Mutating an antibody Fv against a Pontibacter transcriptional regulator

This site mixes charged side chains, hydrophobic patches and exposed backbone across helices and loops. A binder has to cover the nonpolar surface while leaving the polar groups it buries with suitable partners. The target was a transcriptional regulator from Pontibacter, possibly just one domain of it. All structures and outcomes here are model predictions, untested by experiment.

Target: MECPTQPLLWFFTAIRRDPRIGPSHIALYAALYRRWLEQAGTDPVLGYSHELMPAAKLCSSGTYHRVLRELHAYGYVRYVPSYNRLRPSQIFLHPESRGRK

Starting Fv: VH: DVQLQESGPSLVKPSQTLSLTCSVTGDSIKNHAWSWIRKFPGNRLEYMGYVYSFDITFYNPSLKSRISITRDTSKNQYYLDLNSVTTEDTATYYCANGALDYWGQGTLVTVSA VL: DIVLTQSPATLSVTPGNSVSLSCRASQSVYDYLHWYQQKSHESPRLLIKYAYELQSGIPSRFRGRGRGTRFRLSINSVETEDFGMYFCQQRRTVPFTFGGGTKLEIK

Structure prediction before any mutation:
Amino acid sequence: MECPTQPLLWFFTAIRRDPRIGPSHIALYAALYRRWLEQAGTDPVLGYSHELMPAAKLCSSGTYHRVLRELHAYGYVRYVPSYNRLRPSQIFLHPESRGRK
Amino acid sequence: DVQLQESGPSLVKPSQTLSLTCSVTGDSIKNHAWSWIRKFPGNRLEYMGYVYSFDITFYNPSLKSRISITRDTSKNQYYLDLNSVTTEDTATYYCANGALDYWGQGTLVTVSA
Amino acid sequence: DIVLTQSPATLSVTPGNSVSLSCRASQSVYDYLHWYQQKSHESPRLLIKYAYELQSGIPSRFRGRGRGTRFRLSINSVETEDFGMYFCQQRRTVPFTFGGGTKLEIK
């Protein structure tokens, strides 16, 4: 499969045979993608959980953080935690940024 | 290194369509968003909109019915069309990528009878 | 639309001194605020993204601070090459809006 031209189409193609991806993963990815588009398709999306959780219909921060870390671990986003408590984490969706570690 | 270059007419008559081309070299436009920005006399900047893959676009609501941004990946170019221009559309027009870290040199377009 | 108000409109400074430029948003933009420099006859140049992240190739004398509605751009020991216009921009929500600019000029 060639590198997809846009993250959302790529995401749904990639998850077709991935049993680890459930509704919460899809919801969080959609919330991230919407924000990403609102900033002209630029990385990163800032990990403000109080915005992202309601947008993804996630009820607890535990679920949010687990799902976000799983999206990262499975290769669907690149998640960079913040080492400064006053700064948000960063989430990268663009194929070039996501595939590079 | 990515480079962007605007081209098109420098003078357009009122009620006509302003059409500009941005030529991009040094990378493919395929998987990135590409923007148009303008600077009016008096140093006011306005973000006009962007185009992305599958021709996903966002347009500034102030320009919604007049603006079209398109691309041609085979030529590695993207385009601005602004319809029904008035003298208030006189500005320097810039192309830039989505992150606005690469800009063209800008082209002054004057709208005058 | 989110309105960005920059102050002062003009700032005169002797090279070697330090300055601070302000940008205030009409509603919270979190860290989605960026700073650009534009010198005469040049295109804008991105200086700072996400309120505080220095763009590659920008001297460390530039520093961004702030979050929410109040932001500052500081320039330690202004150099002659720093004179020109400075704009803030929010990218929290479309349409992305710019501030009216601050002109930094030689005293």

H: and L: mark the antibody's heavy and light chains, and unprefixed residues belong to the target. Numbering is sequential along each chain. Each candidate was built from and compared with the current lead, initially the starting Fv.

1. Mutating H:tyrosine 50 to proline in CDR-H2 was predicted to weaken binding greatly and was dropped. The tyrosine had hydrogen-bonded to the Leu37 backbone and rested against Ala40. With proline, no reliable complex emerged. Proline cannot replace that bond and may also have distorted the local backbone.

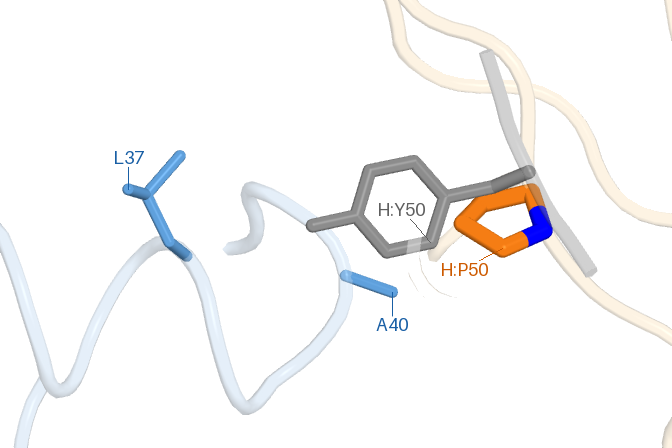
H:Tyr50 to proline near Leu37 and Ala40, with the old side chain gray, the new one orange and target residues blue. Dashes in these pictures mark polar contacts in a single prediction; the text goes by what most predictions agree on, which may be fewer bonds.

2. With L:aspartate 31 to leucine in CDR-L1, the candidate was expected to be a much stronger binder and became the current lead. Aspartate had formed a salt bridge with Arg87 and a hydrogen bond with Tyr48. Leucine lay against Arg87 and Pro88 and bonded to Tyr48 through its backbone, while framework L:Arg67 lost its bond to the Leu86 backbone. Covering this loop's nonpolar surface apparently outweighed the lost charge pair.

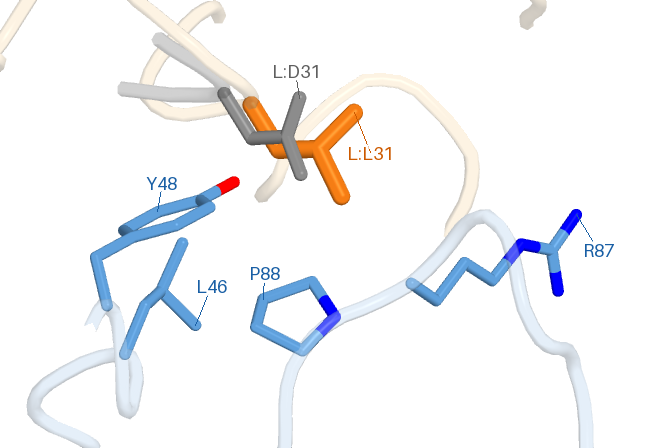
L:Asp31 to leucine beside Tyr48, Arg87 and Pro88.

3. Combining H:serine 53 to leucine in CDR-H2 with L:tyrosine 32 to phenylalanine in CDR-L1 was predicted to weaken binding sharply, so neither was kept. The serine had only grazed Gln6, whereas the tyrosine contacted Arg35, Leu46 and Tyr48 and hydrogen-bonded to Arg35 and the Leu46 backbone. The pair gave no dependable binding pose. The missing hydroxyl was a plausible cause, but neither mutation was isolated.

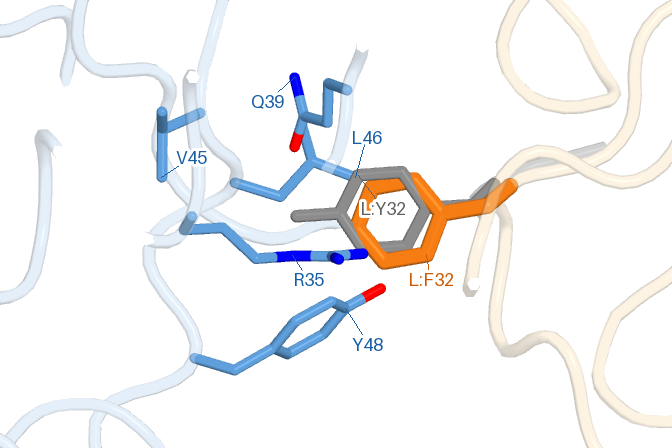
L:Tyr32 to phenylalanine among Arg35, Leu46 and Tyr48.

4. Changing L:arginine 92 to lysine in CDR-L3 was predicted to strengthen binding, and this candidate took over as the current lead. Lysine kept the Glu51 salt bridge, the backbone bond to Arg35 and the like-charge proximity to that arginine. Elsewhere, H:Lys30 gained a salt bridge with Glu2. The unchanged local contacts did not explain the gain.

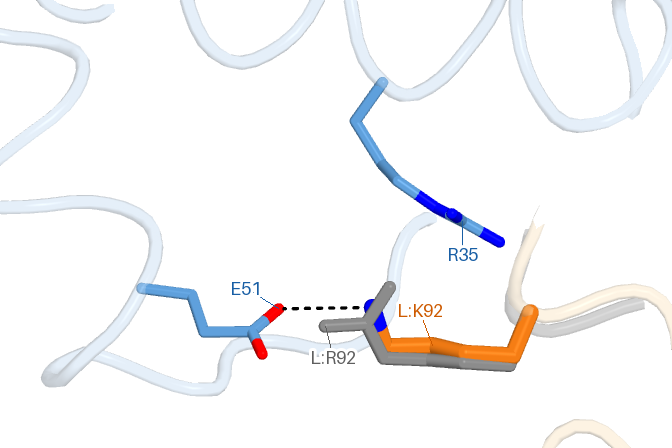
L:Arg92 to lysine near Arg35 and Glu51.

5. The candidate with L:tyrosine 32 to glutamine was expected to be a far weaker binder and was discarded. The tyrosine's network around Arg35, Leu46 and Tyr48 gave way to an uncertain placement of the whole antibody. Glutamine can hydrogen-bond, but probably lacked the reach and broad face of the ring.

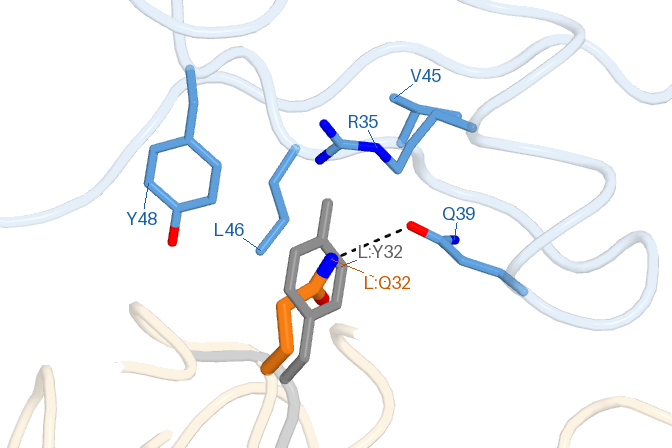
L:Tyr32 to glutamine among Arg35, Leu46 and Tyr48.

6. Together, L:tyrosine 30 to glutamate in CDR-L1 and L:valine 94 to leucine in CDR-L3 were predicted to strengthen binding, and both entered the current lead. Glutamate kept the tyrosine's contact with Tyr48, lost its packing and hydrogen bonds with His50 and Glu51, and brought like charge near Glu51. Leucine retained valine's contact with Glu38 and added a backbone bond to it. L:Arg91 and the H:Ala99 backbone also gained bonds to Thr42. These additions may have offset the losses, though neither mutation could be credited alone.

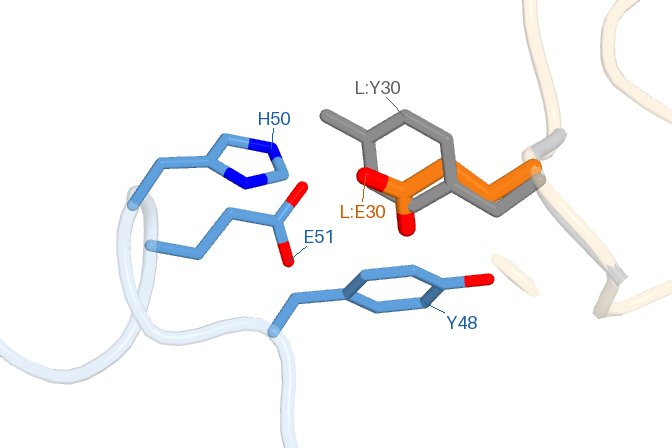
L:Tyr30 to glutamate beside Tyr48, His50 and Glu51.

7. Mutating H:asparagine 31 to tyrosine in CDR-H1 left predicted binding about the same and was not adopted. Tyrosine still leaned on Thr5 and kept the backbone bond to His94, but lost asparagine's hydrogen bond to Thr5. That bond seemed dispensable.

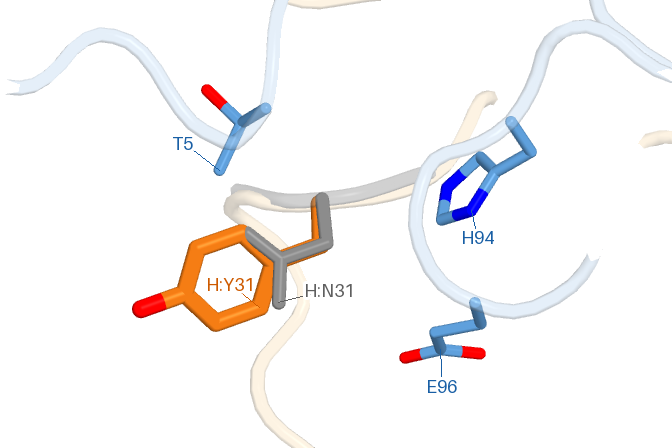
H:Asn31 to tyrosine near Thr5 and His94.

8. Changing L:arginine 91 to glycine in CDR-L3 was predicted to weaken binding, so arginine stayed. The backbone bond to Arg35 survived, but the bonds to Thr42 and the Gln39 backbone disappeared. H:Ala99 also went from bonding with Thr42 to simply touching it. The long hydrogen-bond donor probably helped secure this stretch of the target.

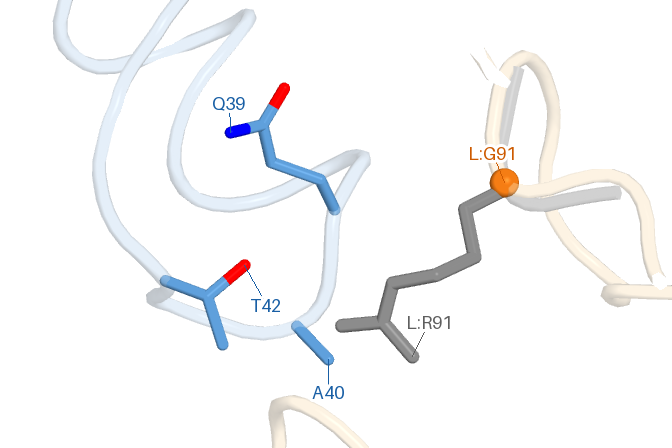
L:Arg91 to glycine near Gln39, Ala40 and Thr42.

9. With L:tyrosine 52 to serine in CDR-L2, the candidate was expected to bind about equally well, and the current lead stood. Ring contact with Arg87 became a hydrogen bond. The L:Tyr50 backbone gained a bond to Arg87, while L:Glu53 lost its bond to Gln90. The exchanges appeared to balance.

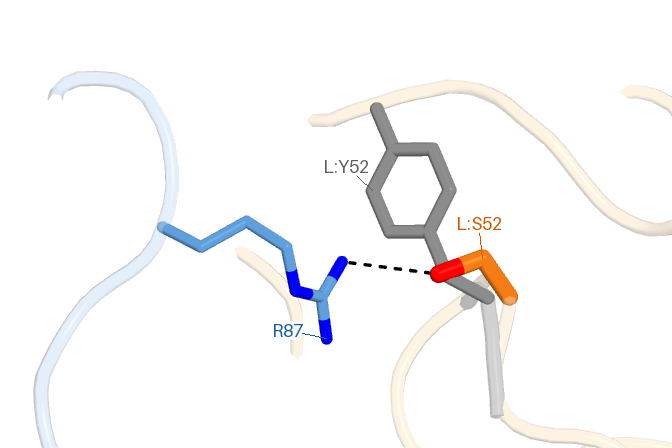
L:Tyr52 to serine beside Arg87.

10. Mutating L:tyrosine 32 to leucine gave an expected weaker binder, which was set aside. Leucine held on to Leu46 but lost tyrosine's hydrogen bonds and its contact with Arg35 and Tyr48. The H:Ala99 bond to Thr42 again became simple packing. Hydrophobic bulk seemed to do part of tyrosine's job, more than glutamine had managed.

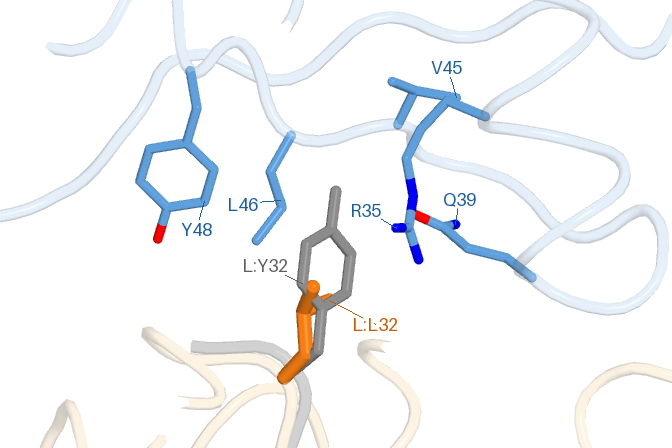
L:Tyr32 to leucine among Arg35, Leu46 and Tyr48.

11. Pairing H:histidine 32 to lysine in CDR-H1 with L:threonine 93 to arginine in CDR-L3 made little difference to predicted binding, and neither was retained. Lysine traded histidine's contact with His94 for a salt bridge with Glu96. Arginine, like threonine, only brushed Glu38. The added charges brought no evident net benefit.

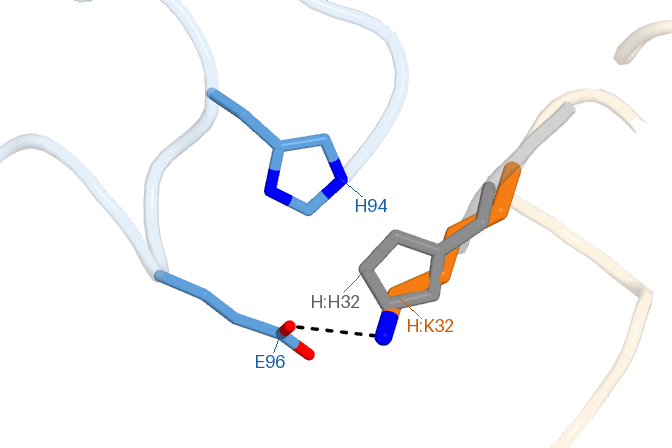
H:His32 to lysine near His94 and Glu96.

12. Changing L:phenylalanine 96 to arginine in CDR-L3 was predicted to weaken binding severely and was rejected. The ring had sat against Glu38, Gln39 and Ala40, whereas arginine only bonded to the Gln39 backbone. L:Tyr32 picked up interactions with Gln39, but L:Arg91 lost its bonds to Gln39 and Thr42, and H:Ala99 merely touched Thr42. The ring had probably supported this surrounding network.

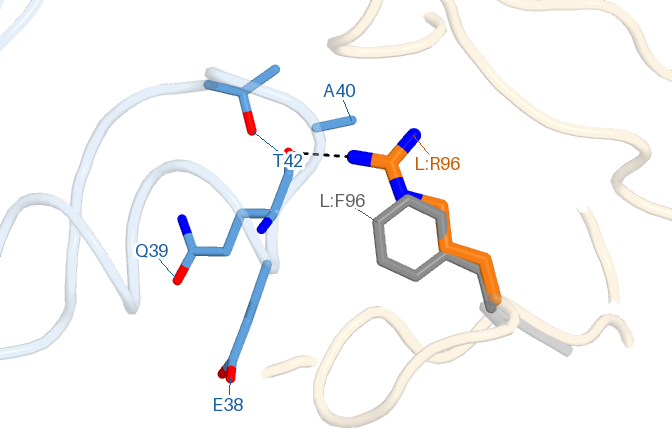
L:Phe96 to arginine near Glu38, Gln39, Ala40 and Thr42.

13. The candidate carrying H:tyrosine 52 to arginine in CDR-H2 and L:phenylalanine 96 to histidine was expected to be a much weaker binder and went no further. Tyrosine had nestled against Gln6, Trp36 and Leu37, while arginine only skimmed Tyr33, Trp36 and Leu37. Histidine touched Gln39 and bonded to the Glu38 backbone but lost Ala40. The H:Tyr50 bond to Leu37, H:Ala99 bond to Thr42 and H:His32 contact with His94 also vanished. Reduced packing at either position could have contributed.

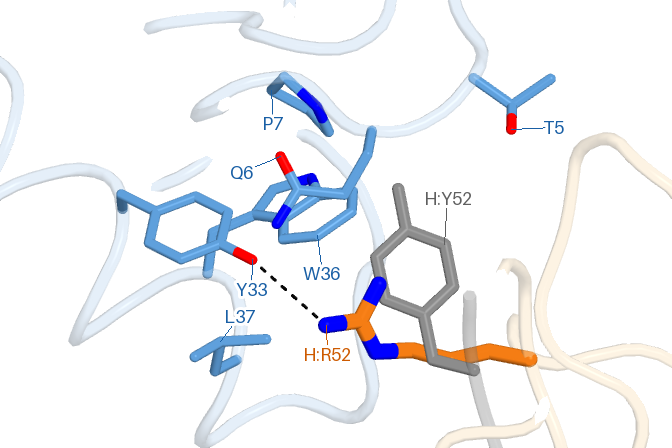
H:Tyr52 to arginine near Gln6, Tyr33, Trp36 and Leu37.

14. Combining H:asparagine 31 to tyrosine with H:aspartate 101 to alanine in CDR-H3 left predicted binding essentially unchanged, so the current lead remained. Tyrosine again lost the Thr5 hydrogen bond while keeping the packing there and the backbone bond to His94. Neither residue at H:101 made lasting target contact, consistent with the result for tyrosine alone.

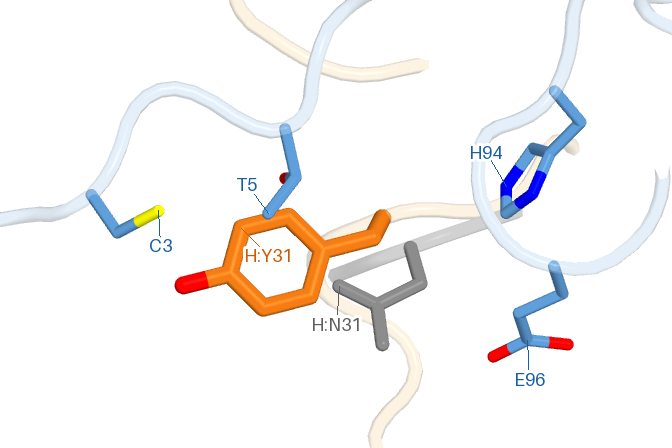
H:Asn31 to tyrosine near Thr5, His94 and Glu96.

15. Mutating L:phenylalanine 96 to valine was predicted to weaken binding greatly and was not kept. Valine lost the contacts with Glu38, Gln39 and Ala40. The L:Arg91 bonds to Gln39 and Thr42 went too, as did the H:Ala99 bond to Thr42. Hydrophobicity apparently was not enough without the ring's size and shape.

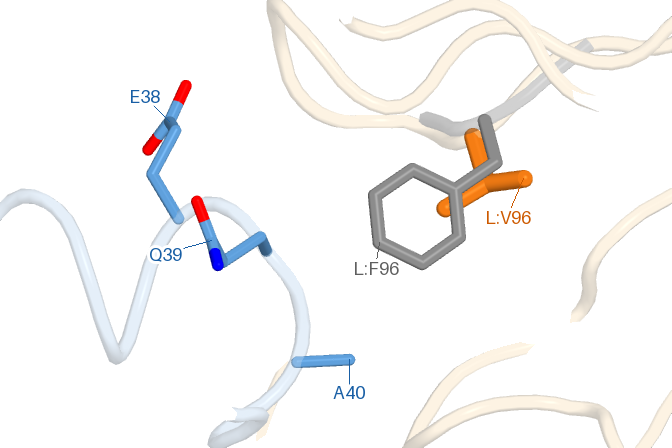
L:Phe96 to valine near Glu38, Gln39 and Ala40.

16. With H:serine 53 to glutamine, expected binding was about the same, and serine stayed. Glutamine made fuller contact with Gln6, and H:His32 gained a hydrogen bond to Glu96. These additions did not translate into a predicted advantage.

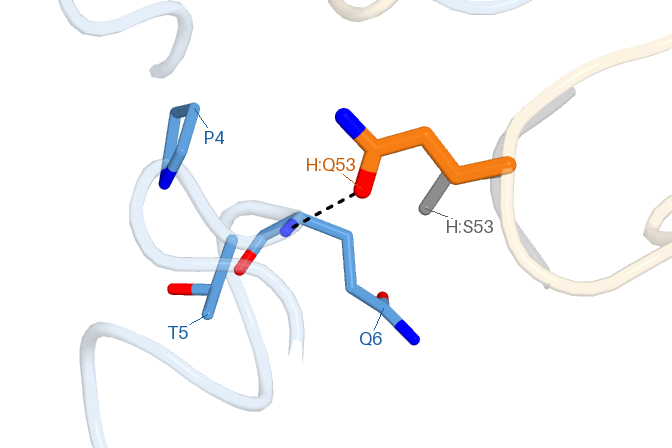
H:Ser53 to glutamine near Pro4, Thr5 and Gln6.

The best design was candidate 6, carrying L:Glu30, L:Leu31, L:Lys92 and L:Leu94 with the original heavy chain. It was expected to be a much stronger binder than the starting Fv, and its interface was modelled with confidence.

Final Fv: VH: DVQLQESGPSLVKPSQTLSLTCSVTGDSIKNHAWSWIRKFPGNRLEYMGYVYSFDITFYNPSLKSRISITRDTSKNQYYLDLNSVTTEDTATYYCANGALDYWGQGTLVTVSA VL: DIVLTQSPATLSVTPGNSVSLSCRASQSVELYLHWYQQKSHESPRLLIKYAYELQSGIPSRFRGRGRGTRFRLSINSVETEDFGMYFCQQRKTLPFTFGGGTKLEIK

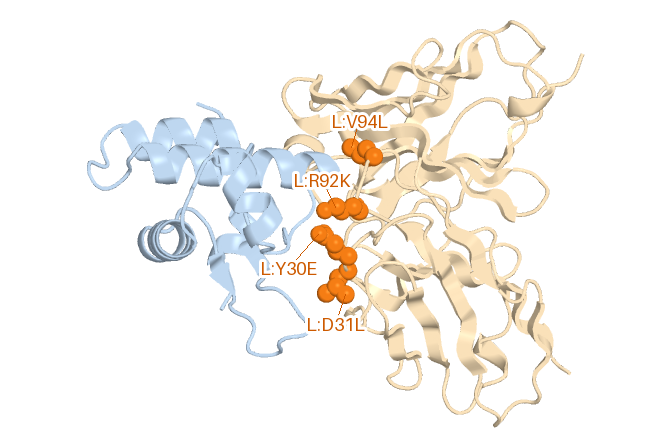
The final complex, with the target pale blue, the binder pale orange and side chains that differ from the start as orange spheres.

The predictions favored aromatic residues at the core of this interface. L:Tyr32 supplied a ring and hydroxyl for Arg35, Leu46 and Tyr48, L:Phe96 covered Glu38 through Ala40, and H:Tyr50 reached Leu37 and Ala40. H:Tyr52 covered Trp36 and Leu37, though it was never changed alone. Around these, the models favored a long donor at L:91 for Gln39 and Thr42, hydrophobic leucine at L:31 against Pro88, and lysine over arginine at L:92 beside Glu51. L:Glu30 and L:Leu94 were supported only as a pair.

H:31, H:53 and L:52 tolerated the single mutations tried, without predicted gain. The predictions argued against trading the core rings for smaller or charged side chains, stripping away L:Arg91, or assuming that an extra salt bridge or hydrogen bond would by itself strengthen binding.